Target, an aromatic-ring-hydroxylating dioxygenase beta subunit from Sulfolobaceae: MSSQRVLKEEIENFIYREMRLLDEKRYQEWLDLFSDDGVYWIPRWISENNIVENPEDDLNILYLDKSRLEIYIKRILTGMAYTYEPHARTTRLVSNILIGEHTTEDNIQVLCKFIMNMFRAQPHELYGPRMQETLSGDIEYRLKRVNGGFKIKLKKIVLINEPIVGGQIYVI

Starting binder, a helical miniprotein of 75 residues: GKTVFQQLIEAFEEAKKNGDEKKAAIIQLLIQAIQTDFELAEVAEKSSSFEEVAKLAAKKGFLDAAGDLNYLLNN

The site includes an acidic stretch of the target (E56, D57, D58), the hydrophobic L59 beside it, a helix bearing R68, K74 and R75, and loops around R44 and V165. All structures and binding effects described here are computed, and none is measured.

In this binder, F5Y/T36V/F38L is predicted to reduce binding. The mutations fall in helices 1, 2 and 3, respectively. Neither this mutant nor the starting binder can be placed reliably on the target, so contacts offer no explanation. The start remains the parent sequence, which is replaced only when a mutant improves on it.

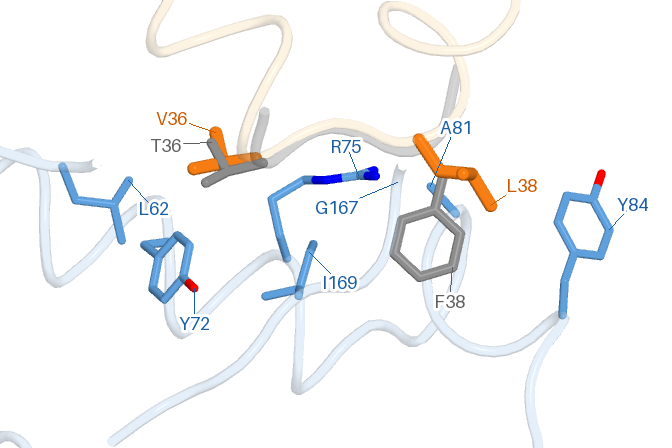
F38L and T36V near target L62, Y72 and R75, with the earlier binder overlaid on the mutant (old side chains gray, new ones orange, target residues blue). These views use one predicted model apiece and draw its polar contacts as dashes; only those that persist from model to model count as bonds in the text.

Binding with F12E/F38L is expected to worsen. Helices 1 and 3 each lose an aromatic ring, but with no dependable complex the cause is unclear.

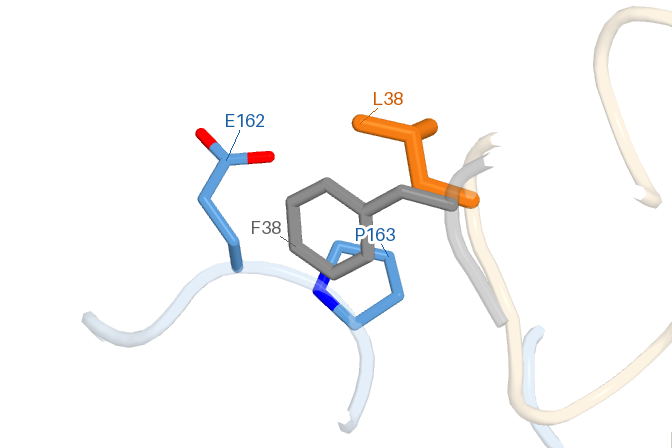
F38L near target E162 and P163, with the earlier binder overlaid on the mutant.

With the parent sequence as the baseline, Q28K/I31Y greatly raises predicted affinity. The binder now takes up a defined position, with both of these helix 2 residues against target L59. K28 hydrogen-bonds to the target backbone at E56, and Y31 does so at N60. Each combines a nonpolar surface with a polar tip, which plausibly suits a leucine flanked by accessible backbone. Their effects are not separated, and both are carried forward.

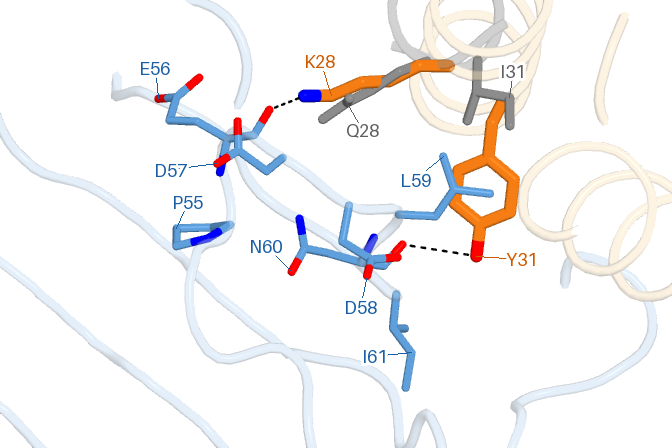
Q28K and I31Y beside target E56, L59 and N60.

K16R/E45L does not appreciably alter modelled binding. In helix 1, K16 only grazes target D57, whereas R16 hydrogen-bonds to its backbone and forms a salt bridge with target D58. In helix 3, L45 trades glutamate's faint contact with target L126 and G166 for packing against Y127 and G167. The added contacts bring no evident gain, and the mutant is set aside.

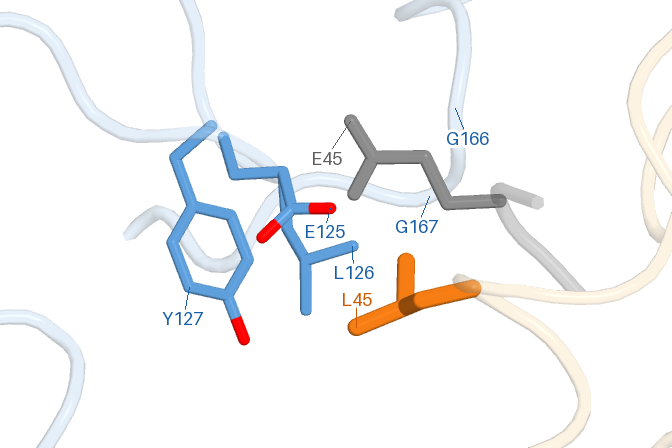
E45L beside target L126, Y127 and G167.

Predicted binding with F12T/K46N worsens sharply, and the binder's placement becomes uncertain. F12 in helix 1 normally lies against target D58 and L59, while binder K46 in helix 3 has no consistent partner. Loss of the ring is the likelier cause, though it is not tested alone.

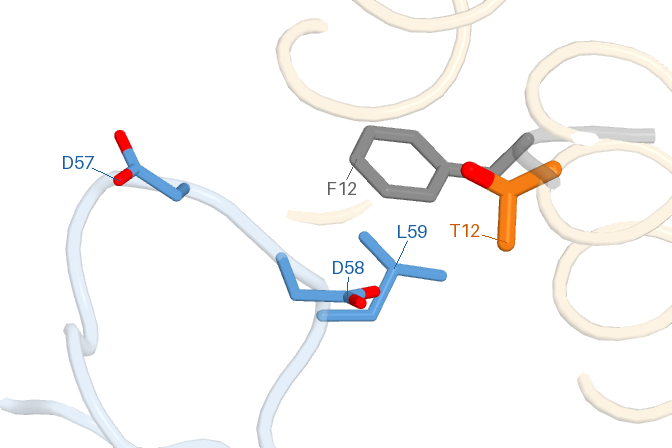
F12T beside target D57, D58 and L59.

Relative to the parent sequence, L8F/K16E lowers computed affinity. In helix 1, position 8 only brushes target L59 with either side chain, and E16 loses lysine's light contact with target D57. A carboxylate may be unwelcome so near the acidic stretch.

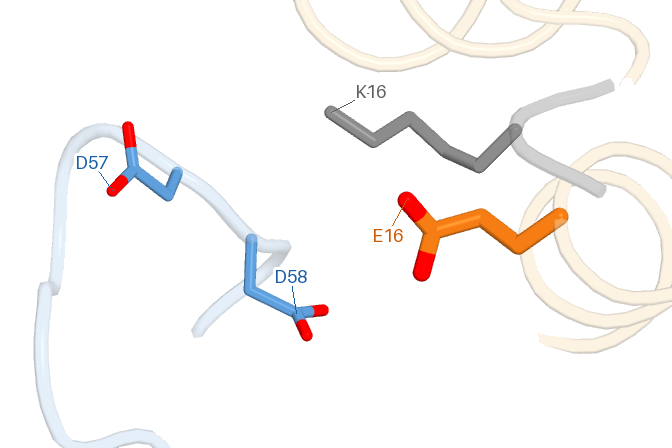
K16E near target D57 and D58.

In this binder, Q32R/E45D is predicted to boost binding. Q32 in helix 2 skims target R68, whereas R32 hydrogen-bonds to the backbone of target P55, bringing positive charge toward the acidic stretch. D45, like E45, makes only glancing contacts, now including target Y84 and G167. The new bond may explain the gain, but either mutation could contribute. Both join the parent sequence.

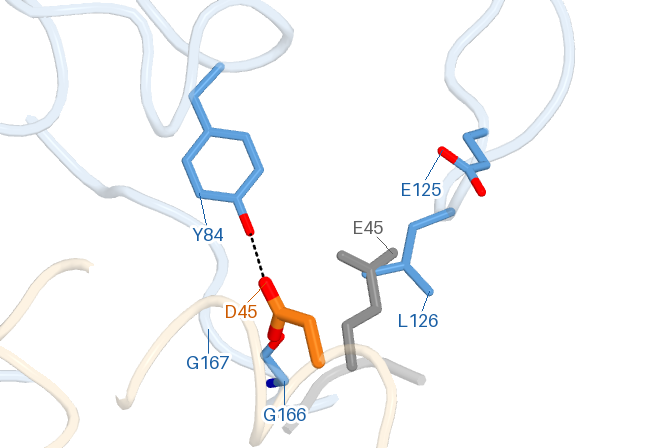
E45D near target Y84, L126, G166 and G167.

Binding with L8A/F12E/K16L is expected to worsen greatly, and no reliable complex emerges. Helix 1 gives up F12's packing on target D58 and L59, along with the light contacts of L8 and K16 with target L59 and D57. Replacing a ring with an acid next to D58 is a plausible cause.

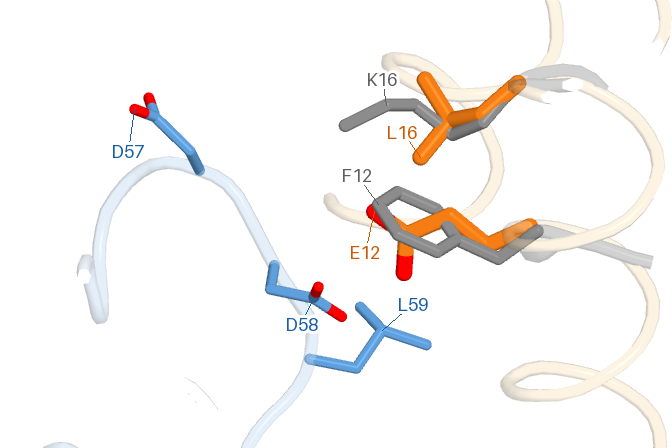
F12E and K16L near target D57, D58 and L59, with the mutant overlaid on the parent complex.

Against the parent sequence, I34K/F38I/D45Q lowers predicted affinity. Where I34 in helix 2 grazes target R75, K34 hydrogen-bonds to it through its own backbone. Binder Q45, Q35 and T36 gain packing with target G167, L62 and I71, respectively. However, F38 spans target K74, R75 and M80, while I38 meets R75 and T78. Losing the ring, or adding lysine near a basic helix, may outweigh the gains.

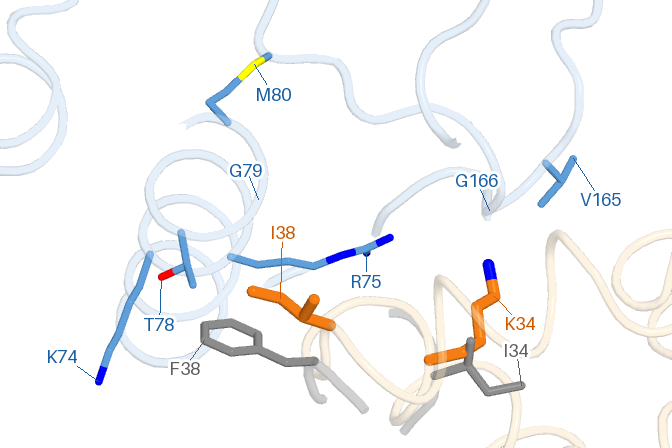
F38I and I34K near target K74, R75, T78 and M80.

K28F/I34Y strongly reduces modelled binding and leaves the binder without a clear position. Phenylalanine cannot reproduce K28's hydrogen bond to target E56 or its charge. Tyrosine also adds bulk where I34 just reaches target R75, so either mutation could be responsible.

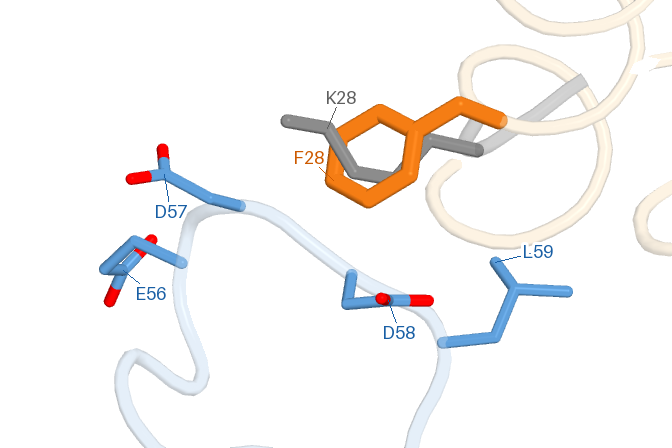
K28F beside target E56, D58 and L59.

Predicted binding with F38P/V43L holds. Of F38's target partners, P38 keeps only M80, and position 43, also in helix 3, makes no lasting contact either way. The contacts do not explain this tolerance, though proline often fits near the start of a helix. Neither mutation is kept.

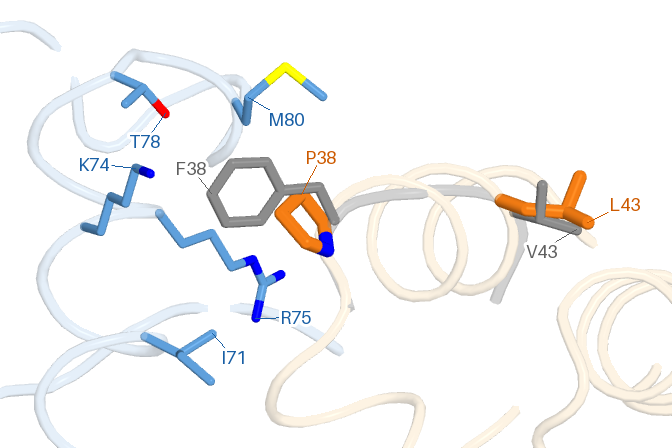
F38P and V43L with target K74, R75 and M80.

With the parent sequence as the baseline, K16R/I34A/E42D raises computed affinity. R16 replaces a faint contact with target D57 by a salt bridge to D58. The smaller A34 and D42 (helix 3) give up marginal contacts with target R75 and M80. In this complex, binder D45 also forms a salt bridge with target R75 and rests against Y82. Since K16R gives no net gain alongside E45L, the benefit may depend on the shorter side chains or on position 45. All three mutations are carried forward.

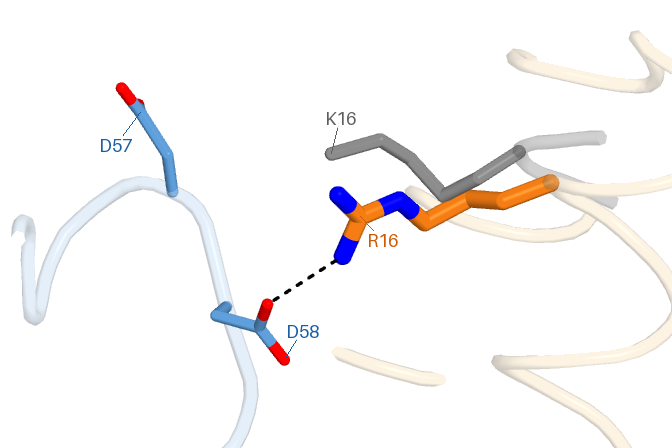
K16R beside target D57 and D58.

In this binder, F5S/Y31L is predicted to reduce binding severely, with no trustworthy placement remaining. F5 in helix 1 only skims target V165 and G166, whereas Y31 covers target L59 and bonds to the N60 backbone. Leucine has neither ring nor hydroxyl, making Y31L the stronger suspect.

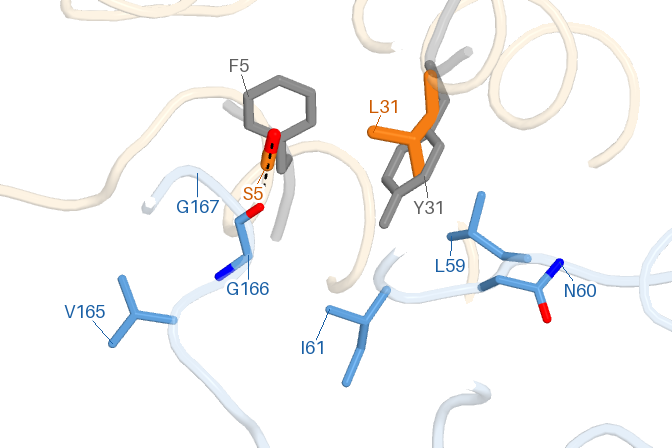
Y31L and F5S near target L59, N60, V165 and G166.

Binding with I9F/E13D/D45L is expected to worsen. In helix 1, F9 keeps isoleucine's contacts with target R44 and L59 but loses V165. D13, like E13, pairs with target R44 while sitting near the like-charged D58. L45 lies against target Y82, L126 and G167 but forfeits the R75 salt bridge. Elsewhere, binder R16 and Y31 gain hydrogen bonds, R32 loses those to target P55 and E56, and F38 leaves target I71, so the cost may be distributed.

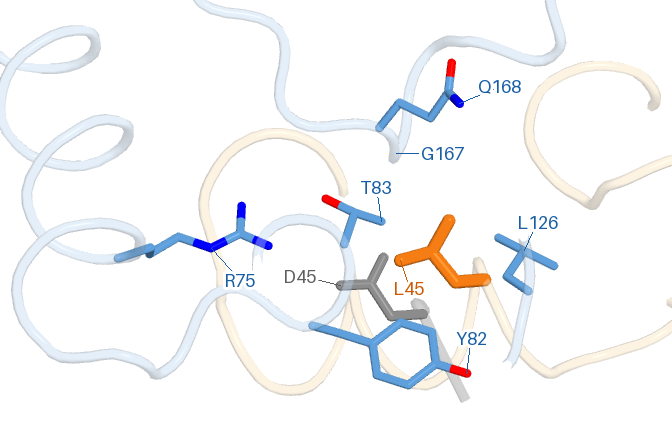
D45L near target R75, Y82, L126 and G167.

Compared with the parent sequence, T36W/D45Q lowers predicted affinity. In helix 2, W36 keeps threonine's contact with target R68 and adds I71. Q45 still meets target Y82 but cannot form a salt bridge with R75, a loss the extra packing may fail to offset.

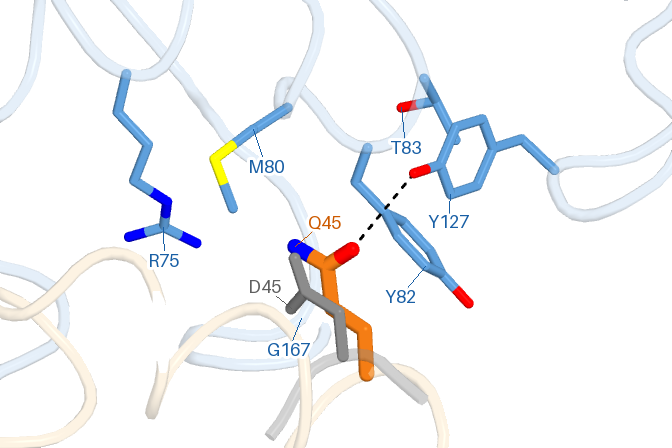
D45Q near target R75 and Y82.

F5R/F38R reduces modelled binding. R5 exchanges slight contact with target V165 and G166 for a position near the like-charged R75. R38 merely grazes that arginine, whereas F38 nestles among target I71, K74, R75 and M80. Repulsion and lost packing may both contribute, and the parent sequence stands.

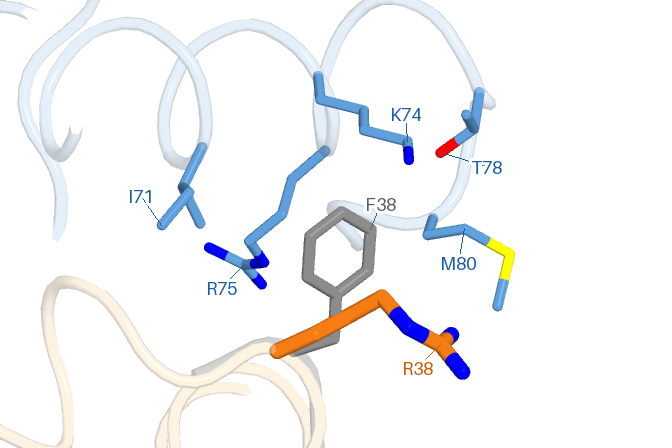
F38R near target I71, K74, R75 and M80.

The best design overall carries K16R/Q28K/I31Y/Q32R/I34A/E42D/E45D: GKTVFQQLIEAFEEARKNGDEKKAAIIKLLYRAAQTDFELADVADKSSSFEEVAKLAAKKGFLDAAGDLNYLLNN

It is predicted to bind far better than the start, with moderate confidence in the modelled interface.

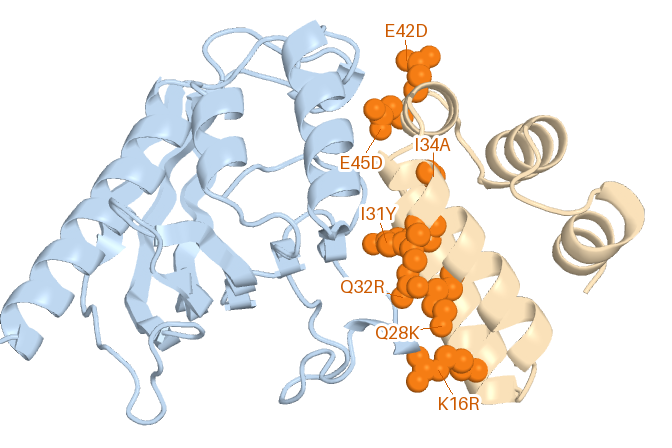
The final complex, with the target pale blue, the binder pale orange and side chains that differ from the start as orange spheres.

The predictions favor a binder that surrounds target L59 with a hydrophobic I9, an aromatic F12, and K28 and Y31, which also hydrogen-bond to the target backbone. They favor positive side chains along the acidic stretch, with binder R16 pairing with target D58 and binder R32 bonding to the nearby backbone. Acids suit the target's arginines, with binder E13 facing R44 and binder D45 facing R75. Binder Q35 adds a hydrogen bond to target I61, while binder T36, F38 and A41 lie against the basic helix, although proline at 38 is tolerated alongside V43L.

Because every mutant combines mutations, these preferences are inferences. The predictions argue most strongly against replacing binder F12, K28 or Y31. They also disfavor an acid at position 16, positive charge near target R75, and trading the D45 salt bridge for extra packing.